# Designing an antibody against a cysteine-rich CPCC domain

How does an antibody grip a surface made mostly of loops, where oily aromatic rings sit beside acidic side chains? The rings favor burial, while carboxylates and exposed backbone need polar partners to replace the water they lose. That is the problem posed by our target, a cysteine-rich CPCC domain-containing protein from Bacillota.

Here is the target: MTRKDECSYPMKCPVCGNWVDFFDICENCGYQNQGVDEDNGLRGPNRMTLTEAKEAYRNGHKIY

And here is our starting antibody Fv: VH: QVQLKESGPGLVAPSQSLSITCTVSGFSLTSSGVHWVRQPPGKGLEWLGIIRKLGNKAYDSALMSRLSISKDNSKSQVFLKMNSLQSTDTAMYYCASGGAELPNGMEYWGQGTLVTVSA VL: DVLMTQTPLSLPVSLGDQASISCRSSQIVTYDDELQFLEWYLQKPGQSPKLLIYKASNRASGVPDRFSGSGSGTDFTLKISGVEAEDLGVYYCFQVAHLPMTFGGGTQLEIK

Modelled complex:
């Protein structure tokens, strides 16, 4: 599991709240964030939007 | 003790593909990201892309259609491939890695390898 | 893409002078004290680039105190107090807030 000191720019994963670096894949839930451009209404590197990913995580479903 | 060294073809004909290998030592590719940066002669630095510890990548927008970055963690090698070379791709090519202060930054740089695209 | 504009393009100085280099980004690259996505690099003649400043104002390991970074939002400054001969080279700012990551055009520091 990623630690804060392993990140250049540590942030909380917007899906699960675990530590992740900017633009990196969260080791807990698999979501790859878009950094400060998150929530701009576009699908980033994931097939899911952030909203879809949060719902999938809440329901125990896989994130893509 | 962190070291990176680029090895490339030197001279390449237009329209051909470029392949450069970055060999790293002193750290694991499972712990740190590696960037590629180029510099045309007499010009500034141009960021090309990054491959991170889990293999996820990002590329320069203008080059992403012909640029590919990959790695082999067990061999400590990172690969840059660029298709459809033009004379404007002539540049010094660097790989660079993070360290303790910026694990996904560019704290350590290779010496660079010159690639010349000429007919 | 975020455009990073450096001024001046060339900066001649005498040894011992203060030098000041400006970098402006076309988009915000700082958001709070912990989210300062601006770095400075020096490339000395014939050498690979070297990290000087990260997170806008933190000196990298081994970088002398005469180098200081400041600024926020879209406006950033690198200052060199008491310029020495070894400071000769090209200085680049670099933003990591937005993909693609982008360098400034460079500022060449020249010793008169």
């Amino acid at each position: 599991m990623t630690r804060k000191d392993e990140c250049s720019y540590p942030m909380k994963c917007p899906v699960c709240g675990n530590w992740v670096d900017f633009f990196d894949i969260c080791e807990n839930c698999g979501y790859q964030n878009q950094g400060v451009d998150e929530d701009n209404g576009l699908r980033g590197p994931n097939r899911m939007t952030l909203t879809e990913a949060k719902e999938a995580y809440r329901n125990g479903h896989k994130i893509y | 003790q962190v070291q990176l060294k680029e090895s490339g073809p030197g001279l390449v004909a237009p329209s051909q593909s470029l392949s450069i290998t970055c060999t790293v030592s002193g750290f694991s590719l499972t712990s740190s990201g590696v960037h590629w940066v180029r510099q045309p002669p007499g010009k500034g630095l141009e960021w090309l892309g990054i491959i991170r510890k889990l293999g996820n990548k990002a590329y320069d927008s203008a080059l992403m259609s012909r640029l590919s970055i990959s790695k082999d963690n067990s061999k400590s090698q990172v690969f840059l491939k660029m298709n459809s070379l033009q004379s404007t791709d002539t540049a010094m090519y660097y790989c660079a890695s993070g360290g303790a202060e910026l694990p996904n930054g560019m704290e350590y740089w290779g010496q660079g390898t010159l690639v010349t695209v000429s007919a | 893409d975020v455009l990073m504009t450096q001024t001046p393009l060339s900066l001649p100085v005498s040894l011992g002078d203060q030098a000041s280099i400006s970098c402006r980004s076309s988009q915000i690259v700082t958001y709070d004290d912990e989210l300062q996505f601006l770095e400075w690099y020096l490339q000395k003649p014939g050498q690979s680039p070297k990290l000087l400043i990260y997170k806008a104002s933190n000196r990298a390991s081994g970088v002398p105190d005469r180098f200081s970074g400041s600024g926020s939002g879209t406006d950033f400054t690198l200052k060199i107090s008491g310029v020495e001969a070894e400071d000769l080279g090209v200085y680049y700012c670099f933003q990591v807030a937005h993909l693609p990551m982008t360098f400034g055009g460079g500022t060449q520091l020249e010793i008169k």

Every structure and effect we discuss is a computational prediction, and real binding may differ. HC and LC mark the antibody's heavy and light chains, and numbering is sequential along each chain.

At the start, CDR-H2 meets target F22 through I25, CDR-H3 lies along target E6 through Y9, and the light chain reaches target S8, Y9, F22, F23, V36 and D37.

## Trial 1: HC N56R, HC G105I and LC L38P

HC N56 hydrogen-bonds to target D24 and the F23 backbone, and touches I25. HC G105 grazes target S8, while LC L38 makes no lasting contact. Here's the takeaway for these mutations: predicted binding improves, and all three carry forward.

The arginine bonds to the backbone of target F23 and N33 and lies against F23, I25, Q32 and P45. The isoleucine covers target S8 and Y9, which HC L102 releases. The proline stays off the target. Greater reach plausibly helps, but we cannot credit any one mutation.

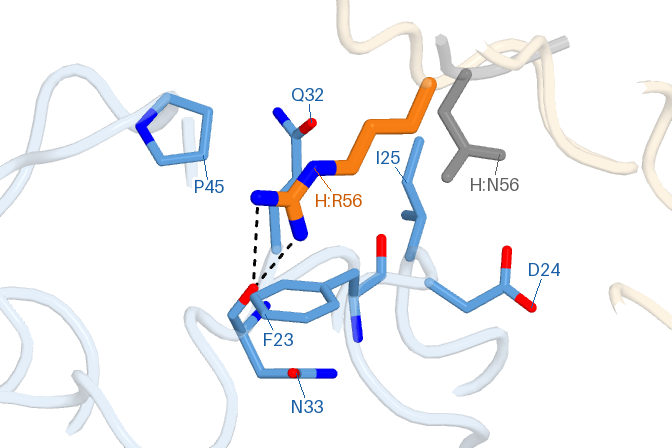
HC N56R, with the old side chain gray, the new one orange, and target F23, D24, I25, Q32, N33 and P45 blue. Here and below, any dashes link polar atoms that lie close in one sampled model; the text counts only contacts that most of the models share.

## Trial 2: HC K53L, HC I105H and LC Y31M

HC K53 brushes target T2, D24 and E27. HC I105 covers target S8 and Y9, and LC Y31 rests on target F22 and V36. The computed result is much weaker binding than for the best design so far.

No reliable bound arrangement emerges. Disturbed packing around the target's rings is one possible cause.

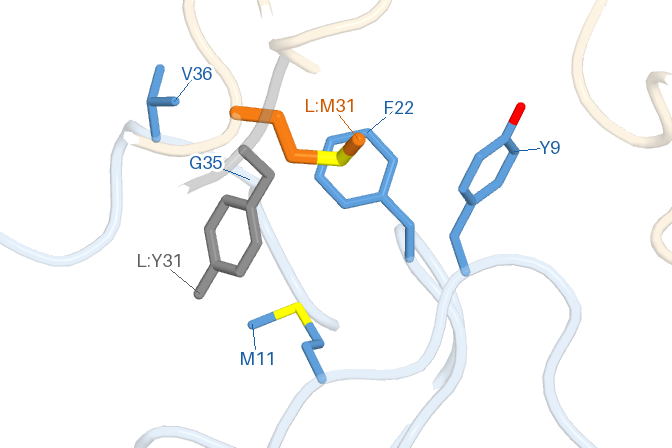
LC Y31M near target Y9, F22 and V36.

## Trial 3: HC N104H, LC A97I and LC H98K

HC N104 hydrogen-bonds to target D21 and D24. LC A97 skims target F23, V36 and D37, while LC H98 touches target V36 and bonds to D37. With these mutations present, predicted binding appears greatly diminished.

The antibody shifts. HC H104 bonds to the target S8 backbone instead of the acids, LC I97 meets target F22, and LC K98 forms a salt bridge with target D37. Further salt bridges appear, but apparently cannot make up for the altered fit.

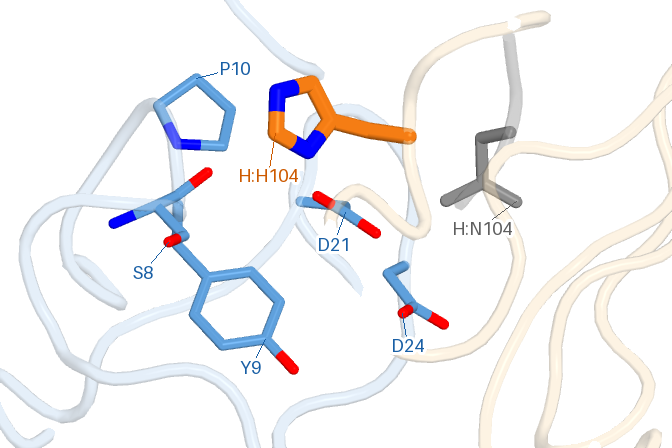
HC N104H with target S8, P10, D21 and D24.

## Trial 4: HC L54I

HC L54 leans on target I25 and E27. The predicted consequence of this mutation for complex formation is a loss.

Isoleucine keeps target I25 but lets go of E27, which pairs with HC K53. Branching closer to the backbone may suit this surface less well.

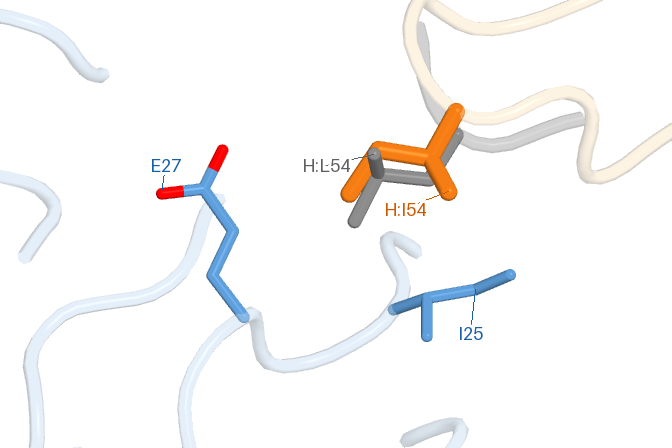
HC L54I beside target I25 and E27.

## Trial 5: LC L35I

LC L35 sits against target Y9 and F22. Judged against the best design so far, this mutation confers essentially no change in predicted binding, and leucine stays.

Isoleucine only skims target Y9 and P10, while HC P103 gains packing with target S8. The leucine's contacts seem replaceable.

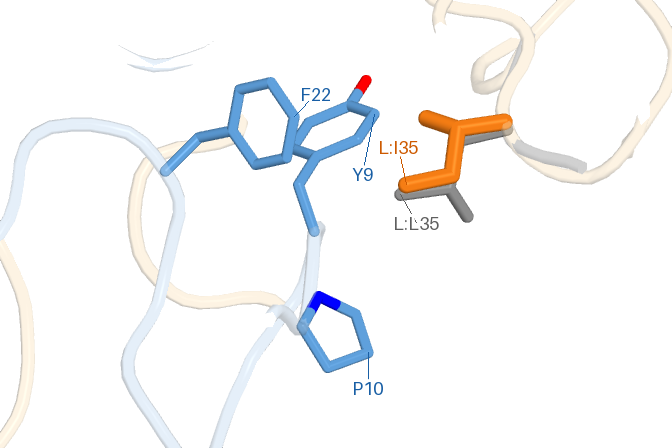
LC L35I beside target Y9, P10 and F22.

## Trial 6: HC L54D, HC I105D and LC F37E

HC L54 contacts target I25 and E27, HC I105 target S8 and Y9, and LC F37 target Y9 and F22. Versus the best design so far, this variant is predicted to bind far worse.

Its placement is too uncertain to read contacts. Carboxylates probably sacrifice hydrophobic packing while adding repulsion from an already acidic site.

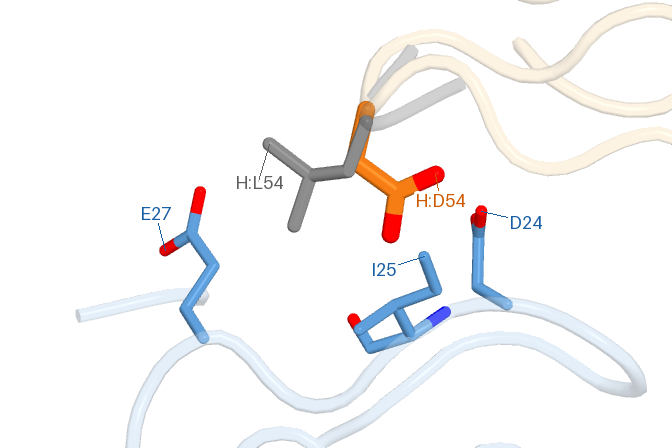
HC L54D, laid onto the earlier design's pose, with target D24, I25 and E27.

## Trial 7: LC F37Y, LC K55H and LC H98G

LC F37 lies against target Y9 and F22. LC K55 touches target Y9 and bonds to the S8 backbone, and LC H98 engages target V36 and D37. The takeaway here is that predicted binding deteriorates sharply.

We get no dependable complex. The added hydroxyl may crowd the rings, or the shorter replacements may forfeit hydrogen bonds.

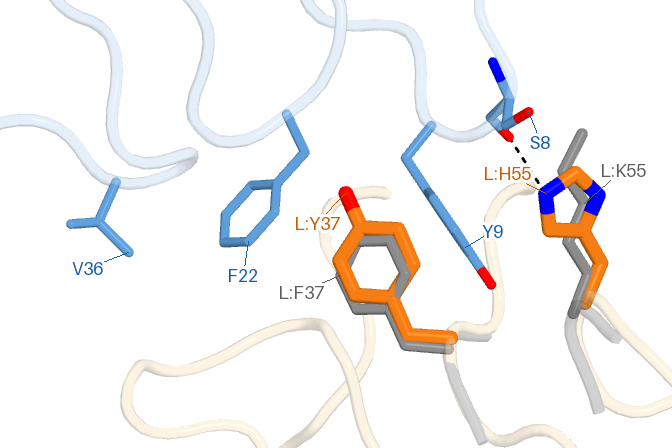
LC F37Y and LC K55H with target S8, Y9, F22 and V36.

## Trial 8: HC R56L, HC N104R and LC E39V

All three original residues make hydrogen bonds: HC R56 to the target F23 and N33 backbone, HC N104 to target D21 and D24, and LC E39 to target Y9. Computed binding comes out far weaker.

The antibody cannot be placed with confidence. Leucine and valine side chains cannot hydrogen-bond, which may contribute.

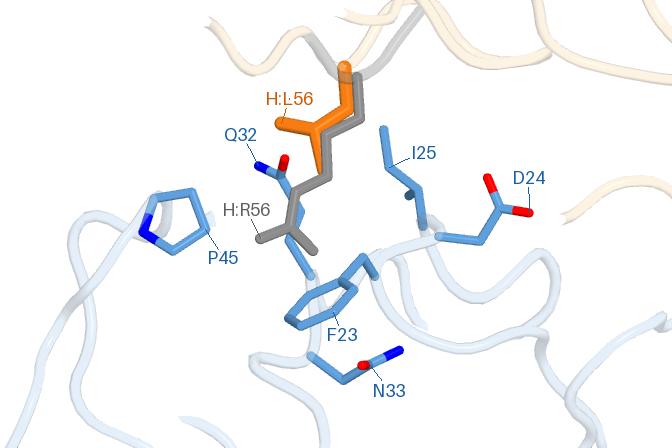
HC R56L, laid onto the earlier design's pose, with target F23, I25, Q32 and N33.

## Trial 9: HC P103L

HC P103 touches target C7 and bonds through its backbone to target S8. With leucine here, modelled binding appears largely unaffected, and proline stays.

Leucine contacts target E6 and C7, while the backbones of HC L102 and N104 take over bonding to target S8. The loop seems able to compensate.

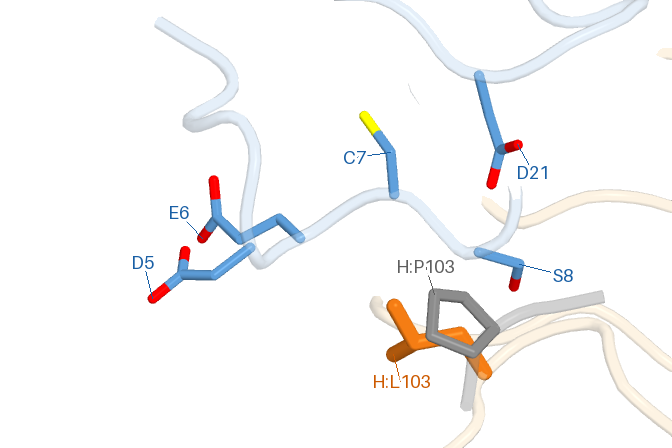
HC P103L alongside target E6, C7 and S8.

## Trial 10: HC R56S

HC R56 stretches across target F23, I25, Q32 and P45, bonding to the F23 and N33 backbone. For complex formation, this mutation means a large predicted loss.

Serine retains only target I25 and Q32, and HC R52 also loses its bond to target F23. This lone mutation suggests that arginine's length and hydrogen-bond donors matter.

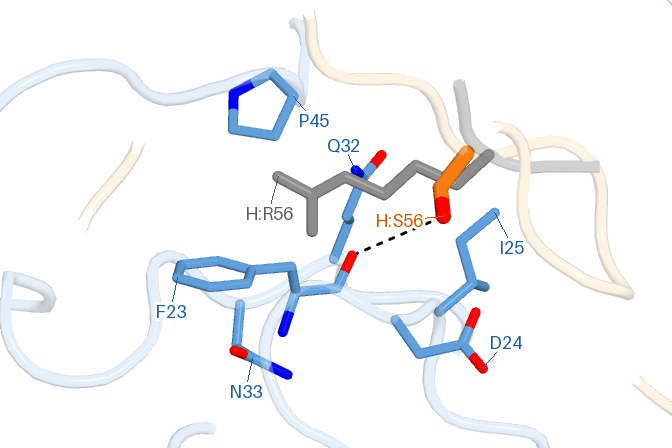
HC R56S with target F23, I25, Q32, N33 and P45.

## Trial 11: HC K53H, LC E39W and LC A97V

LC E39 hydrogen-bonds to target Y9. HC K53 makes glancing contact with target T2, D24 and E27, as LC A97 does with target F23, V36 and D37. Judged against the best design so far, these mutations confer greatly diminished predicted binding.

No trustworthy geometry results. A bulky tryptophan might disrupt the surroundings of target Y9, but its effect is not isolated.

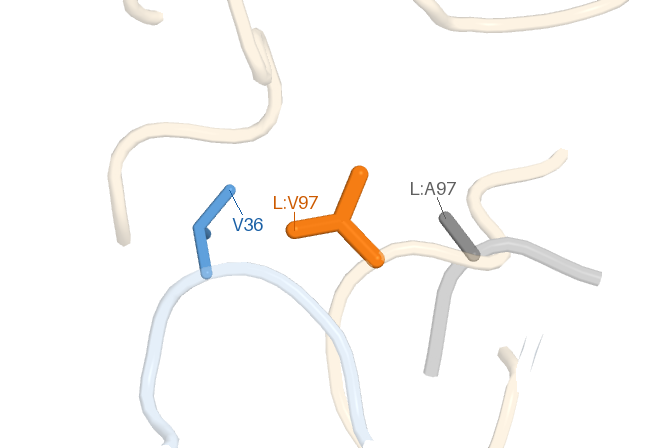
LC A97V near target V36.

## Trial 12: HC K53E, HC R56L and LC Y31E

HC K53 lies near target D24 and E27, HC R56 holds the target F23 and N33 backbone, and LC Y31 covers target F22 and V36. Versus the best design so far, this combination is expected to bind much worse.

The bound arrangement is unresolved. Added negative charge and the missing arginine are both plausible causes.

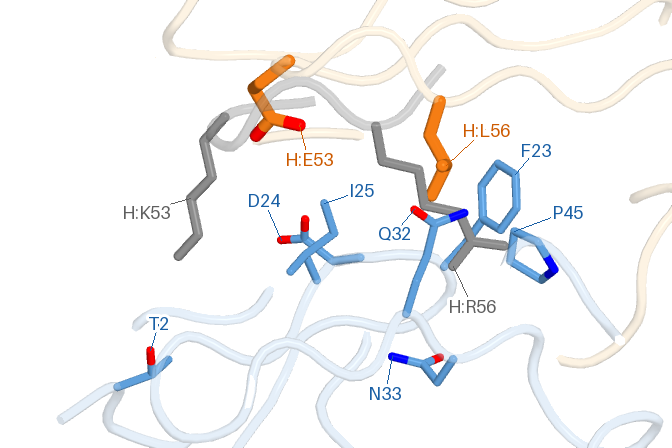
HC R56L and HC K53E with target T2, F23, D24 and N33.

## Trial 13: HC R56E

HC R56 donates hydrogen bonds to the target F23 and N33 backbone. Here's the takeaway for glutamate: modelled binding deteriorates severely.

It touches target D24, I25 and Q32 and bonds to the I25 backbone, but the original bonds vanish and its charge sits close to D24. Repulsion probably compounds the loss of donors.

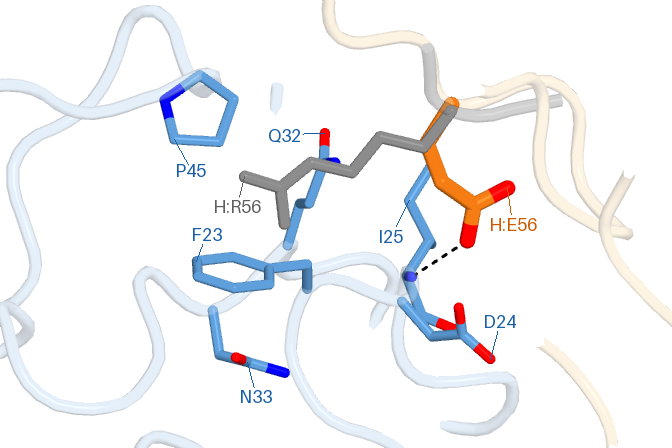
HC R56E with target F23, D24, I25 and Q32.

## Trial 14: LC F37H

LC F37 nestles against target Y9 and F22. The computed outcome is far weaker binding.

The antibody shifts, and histidine finds no stable contact. A smaller, more polar ring seems a poor substitute among these aromatics.

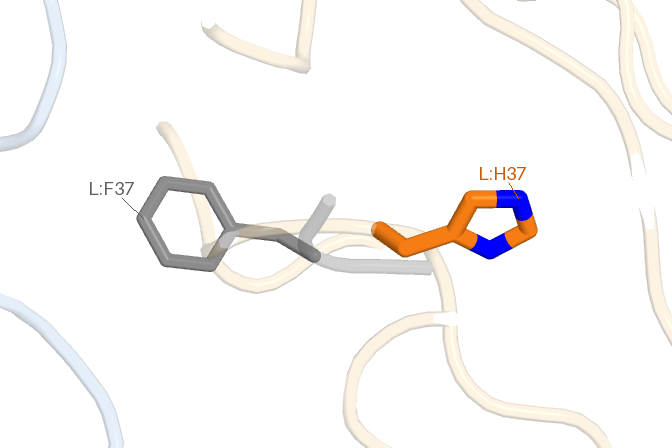
LC F37H, with the old binder laid onto the new pose and no target residue close enough to draw.

## Trial 15: HC L54P, LC L35Y and LC Y54W

HC L54 meets target I25 and E27, LC L35 meets target Y9 and F22, and framework residue LC Y54 grazes target Y9. With these mutations present, predicted binding appears strongly diminished.

Proline keeps only target I25. Tyrosine bonds to the target Y9 and P10 backbone, and tryptophan covers target S8 and Y9. Meanwhile, HC N104 loses its bond to target D21, and HC P103 and LC Y31 release target C7 and V36, respectively. The new contacts may displace more useful ones.

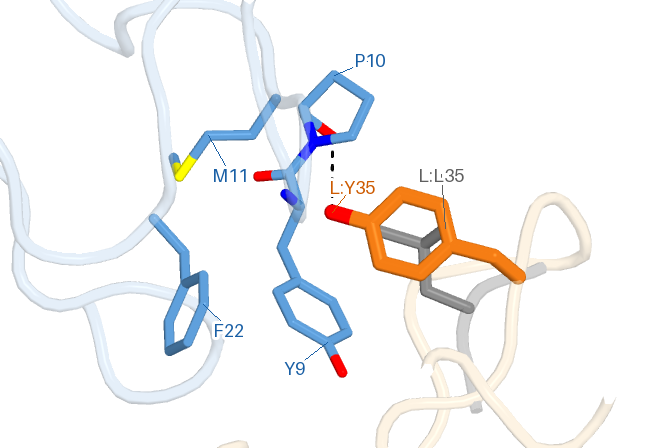
LC L35Y with target Y9, P10, M11 and F22.

## Trial 16: LC T30I

LC T30, in CDR-L1, has no persistent contact with the target. The predicted consequence for complex formation is a gain, and the mutation is kept.

Isoleucine also stays off the target. Elsewhere, HC K53 bonds to target T2 and LC F37 reaches target V36, while other contacts lapse, including the bonds from HC N104 to target D24 and LC E39 to target Y9. The contacts don't clearly explain the gain, though a loop adjustment is possible.

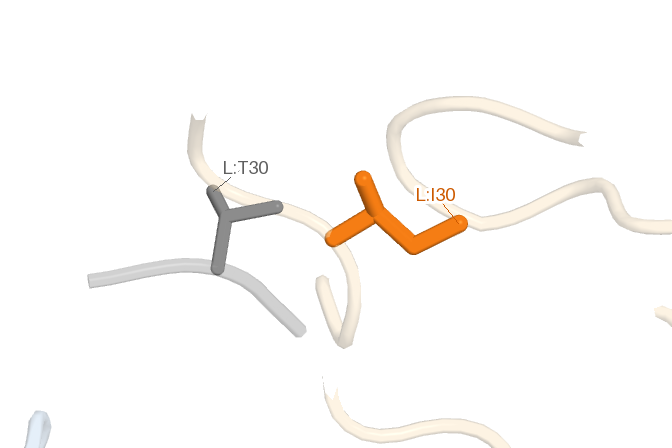
LC T30I, with no target residue close enough to draw.

## What this target wants from a binder

The best design overall combines HC N56R, HC G105I, LC T30I and LC L38P. Its interface is confidently modelled, and it is predicted to bind better than the start.

Here is its sequence: VH: QVQLKESGPGLVAPSQSLSITCTVSGFSLTSSGVHWVRQPPGKGLEWLGIIRKLGRKAYDSALMSRLSISKDNSKSQVFLKMNSLQSTDTAMYYCASGGAELPNIMEYWGQGTLVTVSA VL: DVLMTQTPLSLPVSLGDQASISCRSSQIVIYDDELQFPEWYLQKPGQSPKLLIYKASNRASGVPDRFSGSGSGTDFTLKISGVEAEDLGVYYCFQVAHLPMTFGGGTQLEIK

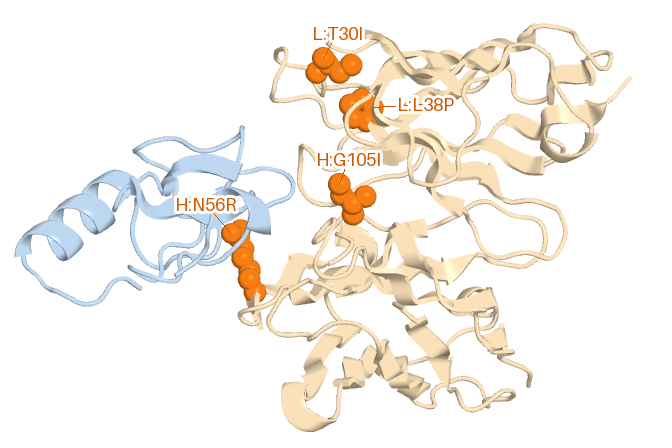
The whole final complex, with the target pale blue, the binder pale orange, and side chains that differ from the start as orange spheres.

The predictions most clearly favor a long hydrogen-bond donor, arginine, at HC 56 to reach the target F23 and N33 backbone, and a nonpolar ring, phenylalanine, at LC 37 against target Y9 and F22. They also prefer leucine to isoleucine at HC 54, and isoleucine to threonine at LC 30.

With less certainty, because these positions change only in groups, they favor hydrophobic bulk at HC 105, a compact polar partner for target D21 at HC 104, tyrosine at LC 31 by target V36, and histidine at LC 98 by target D37. HC 103 tolerates leucine, and LC 35 isoleucine.

They argue against shortening HC R56, adding acids near the target's carboxylates, and making hydrophobic contacts polar. Extra salt bridges or hydrogen bonds are no assurance of better predicted binding when the surrounding fit is disturbed.